The target, a ribbon-helix-helix CopG domain-containing protein from Rhodococcus: MPTAIATQLAEARTVRRLTNGEFIIAAIEATHDRLNDFIHPGGVVGGRLFKARGVGSTSPSKVPTTPVAYSLRASDFEVLDELKKDFAARSRSQLITAALTAHFQLENEKD

The starting binder, a nanobody numbered sequentially along its chain: DVQLQASGGGSVQAGGSLRLSCVASQNITDMTLLGWYRQVPGSQRERVALIVYELIKYAGSVEGRFTISRDNAKNSIYLQMNNLKPEDSAVYYCRAIGDGSYWGQGTQVTVSS

Computed backbone of the complex, before any changes:
Amino acid sequence: MPTAIATQLAEARTVRRLTNGEFIIAAIEATHDRLNDFIHPGGVVGGRLFKARGVGSTSPSKVPTTPVAYSLRASDFEVLDELKKDFAARSRSQLITAALTAHFQLENEKD
Amino acid sequence: DVQLQASGGGSVQAGGSLRLSCVASQNITDMTLLGWYRQVPGSQRERVALIVYELIKYAGSVEGRFTISRDNAKNSIYLQMNNLKPEDSAVYYCRAIGDGSYWGQGTQVTVSS
């Protein structure tokens, strides 16, 4: 998880008195209709020439990352895996990062 | 513990219709995921139609022909299958995810050429 997002999560969940897992679920619920734009910000050049030469999907991130520990029920992980398929996310981590990014962006837009 | 009872399978000719039903032993209103999967022997179970939160998603091979729906008052999930094709022949399983994850026992659908 990008360190900036991990820091925002730690601050925001403490204010709301939530665990990391509870905050992540809340963020997914609040942003599920926008996740595609955050997982695929350049859109999908699917089936066209040179499937992006991988640029949109293989561009290396230079931002610092920090591991974030969280606990979810087994059933919650199953829902995450279905959402991962729906949004064509590479991993649970990418899906969670997108949900948190979208959530914090919506919080800024409300201001 | 939630129990799911699937029904409505059977044999039909290609171009026919079937409606699958799945009745839950508990309220489904707050379930996070409700849906239908199918499996042909020797293959992995595949997604057919899901409701995840408010999002409805269909497999590409069934889009436009199948419709998932729910009736919270009857604790039931439905799959309306129209214009059935032989490749739709499979065991169909309903699934519900809430506090736990639950599967129905399956119902056989057989579509003849």

The site is mostly helical and strongly acidic. One stretch of the target presents E29 and H32, and another runs from R73 through S75, E78, V79, E82, L83 and D86 to F87. The binder meets it with all three CDR loops and with framework residues Y37 and R47.

All structures and binding changes here are computed predictions, not observations. Each design is made from the template, the best sequence so far, and compared with it.

## Design 1: I97L

The binder's I97, in CDR3, rests against target S75 and V79. With I97L, the predicted complex is far more loosely bound, and no reliable pose emerges. Leucine has the same volume but branches farther from the backbone, so this spot may depend on isoleucine's exact shape.

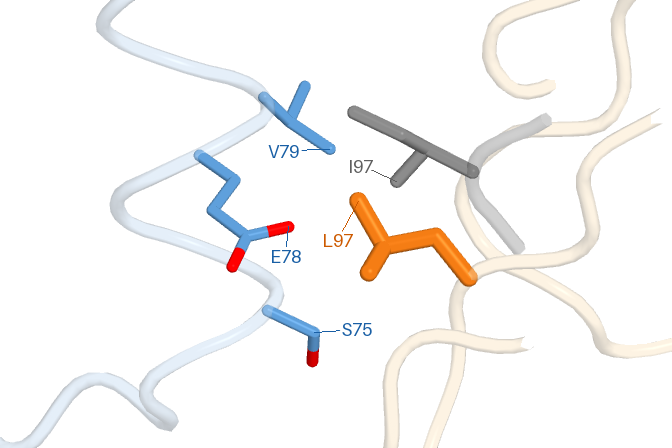
I97L beside target S75, E78 and V79, with the old side chain gray, the new one orange and target residues blue. Only one of the repeated predictions is pictured each time, with dashes for its possible hydrogen bonds; the text goes by what most predictions agree on, which may be fewer bonds.

## Design 2: G100L

G100, in CDR3, only grazes target S75. G100L likely makes the binder neither tighter nor looser than the template. Leucine also just brushes S75, so the added bulk appears to find nothing to grip. Glycine stays.

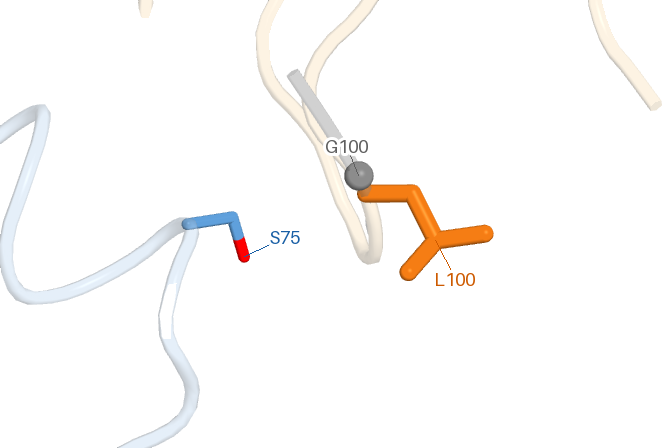
G100L near target S75.

## Design 3: E54R

E54, in CDR2, lies against target H32. From what the model says, E54R likely enhances binding. Arginine keeps that contact, hydrogen-bonds to H32 through its backbone and forms a salt bridge with target D33. Removing a negative charge beside an acidic surface may matter as much as the new bridge. This becomes the template.

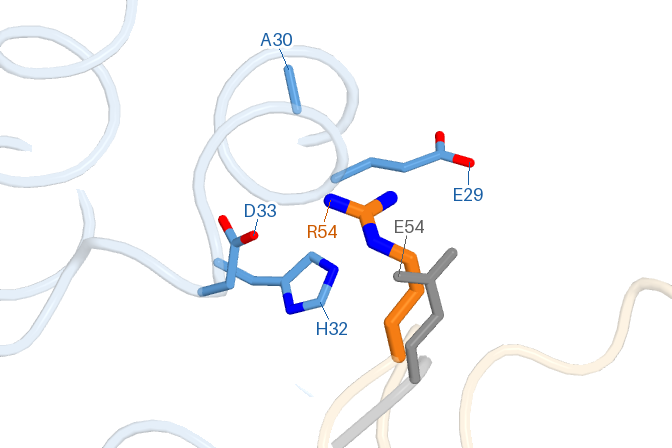
E54R with target E29, A30, H32 and D33.

## Design 4: S101Y

S101, in CDR3, hydrogen-bonds to target E78. With S101Y, the binder's predicted hold loosens sharply. The model finds no dependable pose, but a plausible reading is that a large, rigid ring does not fit where serine sat.

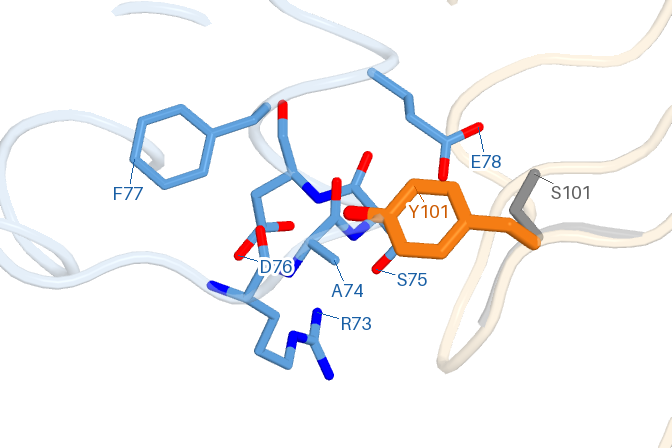
S101Y laid onto the template's pose, with target R73, A74, S75, D76, F77 and E78.

## Design 5: G100S

The binder's G100 again starts at the edge of target S75. Against the template, G100S likely ties on binding. Serine hardly reaches S75 either, and binder R54 loses its contacts with target H32 and D33, which suggests they are dispensable. The template is unchanged.

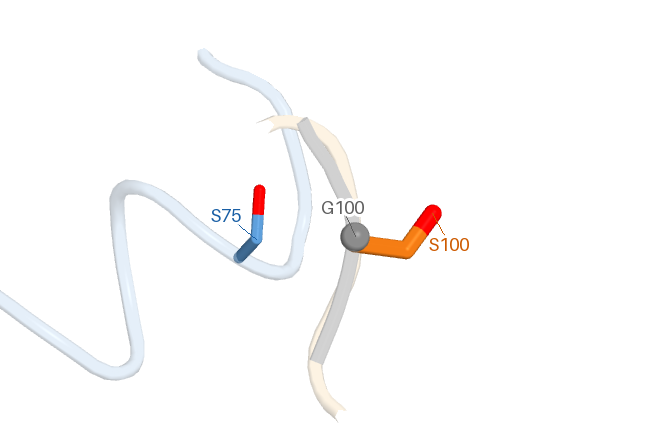
G100S near target S75.

## Design 6: L50R

L50, in CDR2, packs against target E82. With L50R, the modelled complex is much more loosely bound and has no trustworthy pose. Arginine looks like a natural partner for this acidic patch, but binder R47, K57 and R95 already serve it, and another positive charge may crowd them.

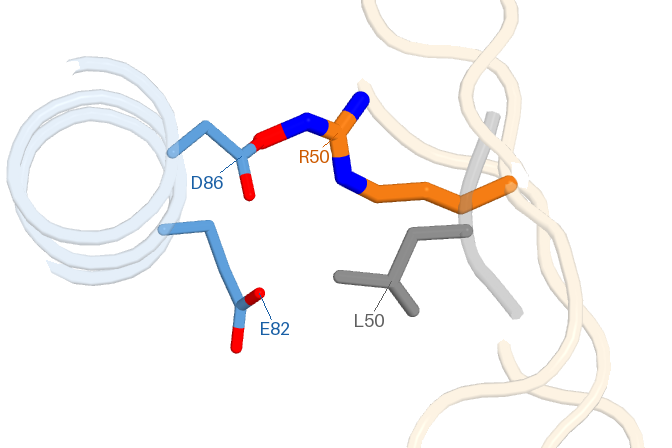
L50R with target E82 and D86.

## Design 7: S101E

Here glutamate replaces binder S101, the hydrogen-bond partner of target E78. S101E likely leaves the binder about as tight as the template. The new carboxylate sits near the like charge of E78, while binder Y53 shifts from target H32 toward I25 and the backbone of E22. That rearrangement may offset the repulsion, and the serine's bond seems not to be essential. Serine is kept.

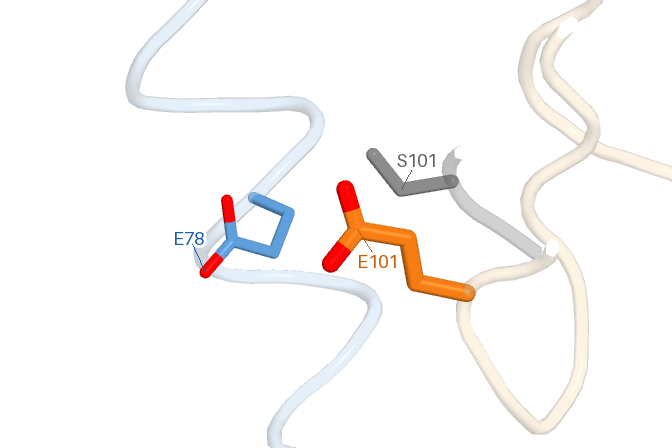
S101E beside target E78.

## Design 8: Y53R

Y53, in CDR2, touches target I28, E29, H32 and L83. The model indicates that Y53R likely enhances binding. Arginine lies along target I25, A26 and E29 and forms a salt bridge with E29, probably because its long stem can cover nonpolar surface while its tip meets the acid.

The neighbors adjust too: binder T32 gains target I25, L33 gains V79 and Y37 packs against E82, while R54 leaves H32. The template now carries E54R and Y53R.

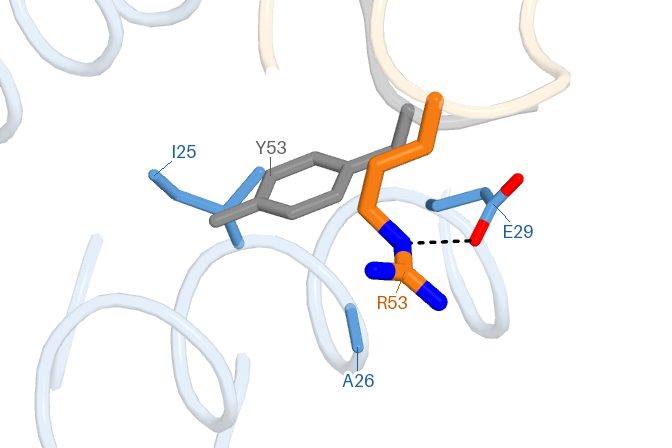
Y53R with target I25, A26 and E29, the old binder laid onto the new pose.

## Design 9: I28L

The binder's own I28, in CDR1, has no lasting contact with the target. With I28L, the predicted hold is essentially unchanged. Leucine makes no lasting contact either, as expected for a mild swap outside the interface. It is not carried forward.

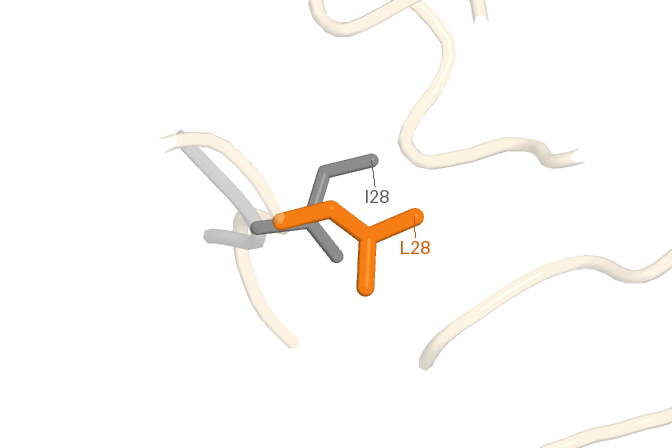
I28L, with no target residue close enough to draw.

## Design 10: L50Y

Tyrosine now replaces binder L50, which lies against target E82. Against the template, L50Y likely ties on binding. The ring contacts target E82, L83 and D86, with hydrogen bonds to D86 and the E82 backbone. However, binder R47 loses its salt bridge and hydrogen bond to E82, so gains and losses may cancel. Since tyrosine fits, size alone is unlikely to explain L50R. The template keeps leucine.

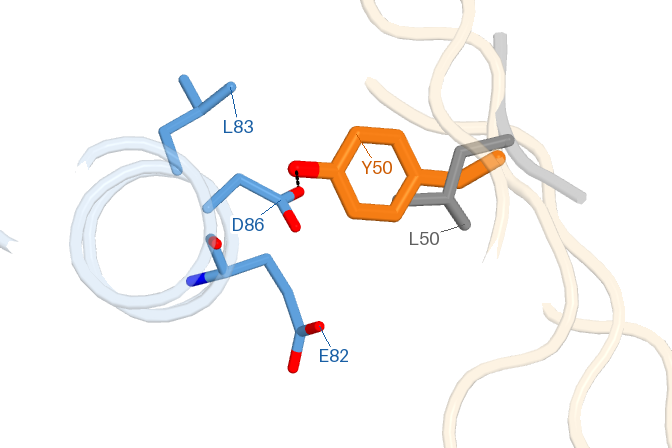
L50Y with target E82, L83 and D86.

## Design 11: R95E

R95, in CDR3, forms salt bridges with target E78 and E82. With R95E, the predicted complex is far more loosely bound. The bridges vanish, glutamate sits close to E78, and binder D99 loses its backbone hydrogen bond to target S75. Turning attraction into repulsion at the heart of the acidic patch is the likely cause.

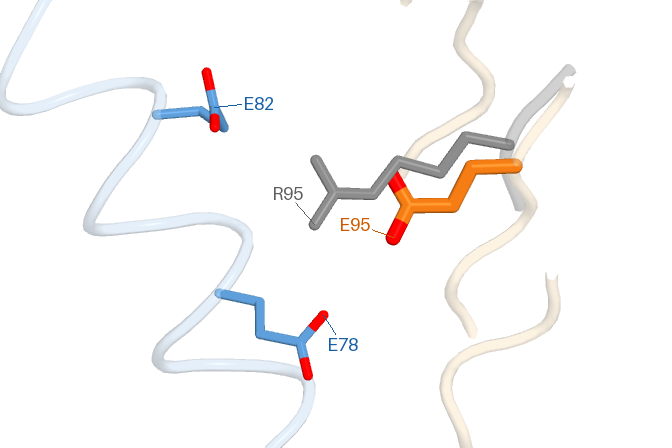
R95E with target E78 and E82.

## Design 12: L55I, R95F and S101R

In the template, L55 of CDR2 touches target E29 and H32, R95 bridges E78 and E82, and S101 hydrogen-bonds to E78. Together, L55I, R95F and S101R likely make a much looser binder, with no credible pose. Losing the charge of R95 is a reasonable suspect given design 11, but the effects cannot be separated.

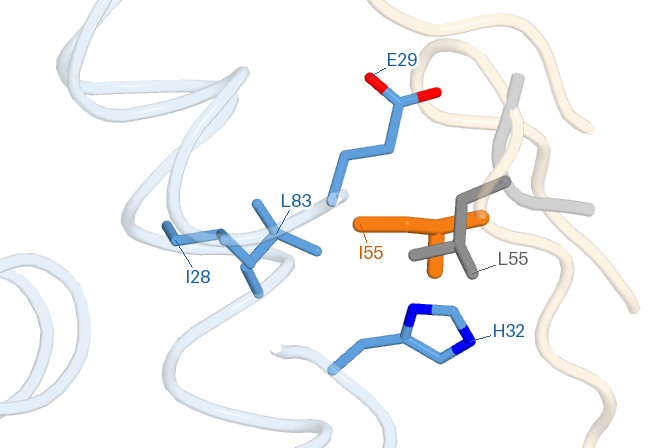
L55I with target I28, E29, H32 and L83.

## Design 13: L55G

This time binder L55, resting on target E29 and H32, changes alone. According to the model, L55G likely diminishes binding. Glycine makes a backbone hydrogen bond to E29 but has no side chain to pack. The lost packing, perhaps with a floppier loop, seems to outweigh that bond.

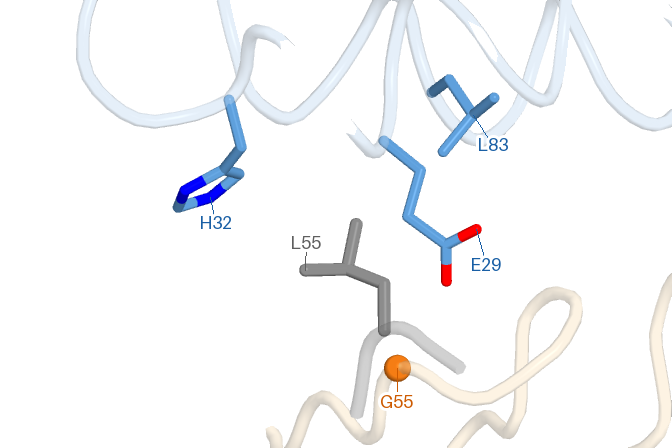
L55G with target E29, H32 and L83.

## Design 14: D30Y, R54E and G98L

D30, in CDR1, has no regular contact with the target. R54 now packs against target E29 and hydrogen-bonds to it through the backbone, and G98, in CDR3, makes a backbone hydrogen bond to target S75. With D30Y, R54E and G98L, the predicted hold loosens.

Y30 still makes no regular contact and the backbone bonds at 54 and 98 survive, but E54 no longer packs on E29, and binder D99 loses its links to target R73 and S75. The restored negative charge or a disturbed CDR3 could each contribute.

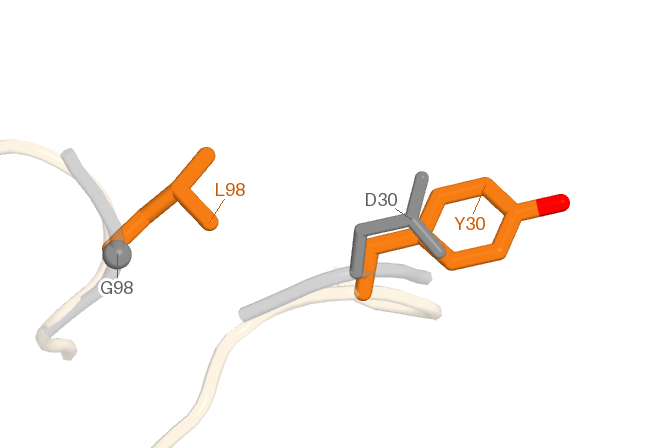
G98L and D30Y, with no target residue close enough to draw.

## Design 15: R53S, K57R and I97L

Binder R53 covers target I25 and A26 and bridges E29, K57 of CDR2 bridges D86, and I97 touches S75, E78 and V79. Against the template, the combination of R53S, K57R and I97L likely loses heavily on binding, and no pose is reliable. I97L alone had a similar effect on an earlier template, so this says little about the other substitutions.

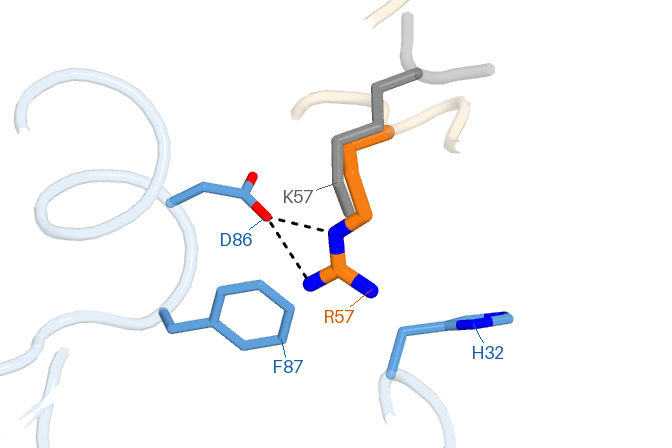
K57R with target H32, D86 and F87.

## Design 16: R54N

Binder R54 meets target E29 through packing and a backbone hydrogen bond. With R54N, the modelled complex seems just as tightly bound. Asparagine keeps those contacts and adds a side-chain hydrogen bond to E29. With R53 in place, position 54 apparently needs no positive charge, though the template retains arginine.

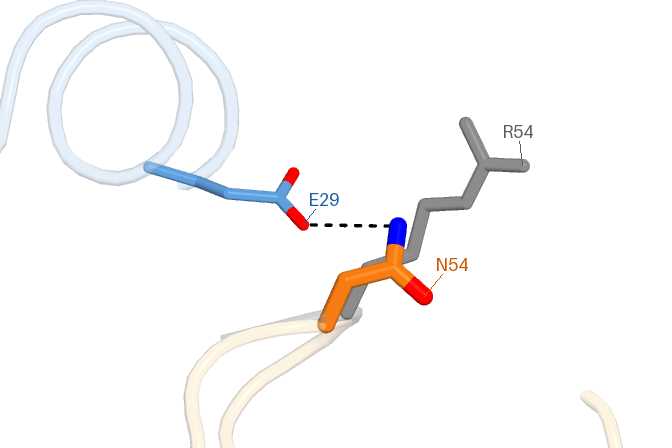
R54N beside target E29.

## Design 17: L50Y, L55M and K57R

Binder L50 touches target E82, L55 touches E29 and H32, and K57 packs against and bridges D86. Together, L50Y, L55M and K57R likely make a tighter binder than the template.

Y50 lies against target L83 and D86 and hydrogen-bonds to D86 and the E82 backbone. M55 keeps leucine's contacts, while R57 keeps the D86 bridge and reaches target F87. Binder R47 again gives up E82, and R95 gains packing there. Fuller coverage of this helix may explain the gain, but L50Y alone was a predicted tie and the others were never tried singly, so the credit belongs to the set. All three are kept.

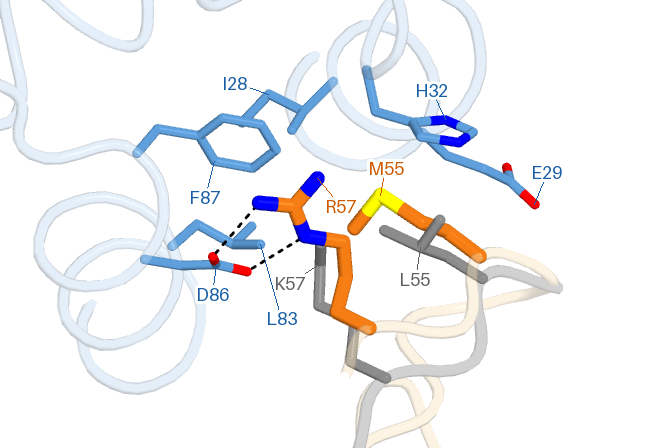
L55M and K57R with target I28, E29, H32, L83, D86 and F87.

## What the predictions favor

The best design overall is design 17, which carries L50Y, Y53R, E54R, L55M and K57R: DVQLQASGGGSVQAGGSLRLSCVASQNITDMTLLGWYRQVPGSQRERVAYIVRRMIRYAGSVEGRFTISRDNAKNSIYLQMNNLKPEDSAVYYCRAIGDGSYWGQGTQVTVSS

It is predicted to bind far better than the starting nanobody, though its modelled interface is only moderately certain.

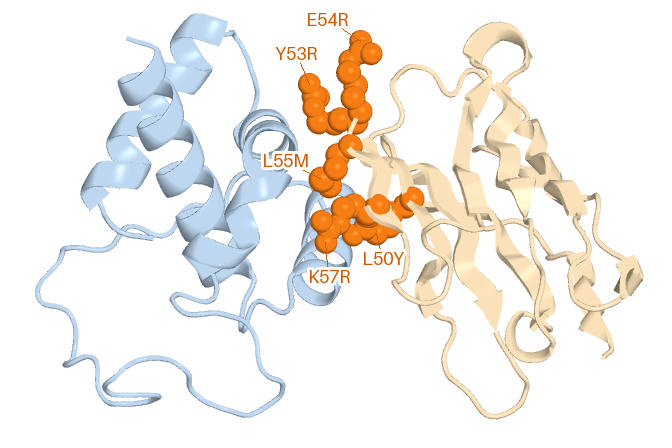
The final complex, with the target pale blue, the binder pale orange and side chains that differ from the start as orange spheres.

The predictions favor positive charges placed to meet particular target acids: binder R95 at E78 and E82, R53 at E29, and R47 and R57 at D86. Around these they favor close nonpolar packing, with isoleucine at binder position 97 against target V79, leucine or methionine at 55 against E29 and H32, and leucine or tyrosine at 50 on the helix bearing E82. Binder position 54 does well with arginine or neutral asparagine, while 28 and 100 are indifferent to the swaps tried.

The substitutions to avoid are an acid at binder position 95 and probably at 54, leucine at 97, glycine at 55, tyrosine at 101 and arginine at 50. Even on this acidic target, the predictions reward a positive charge only in the right place.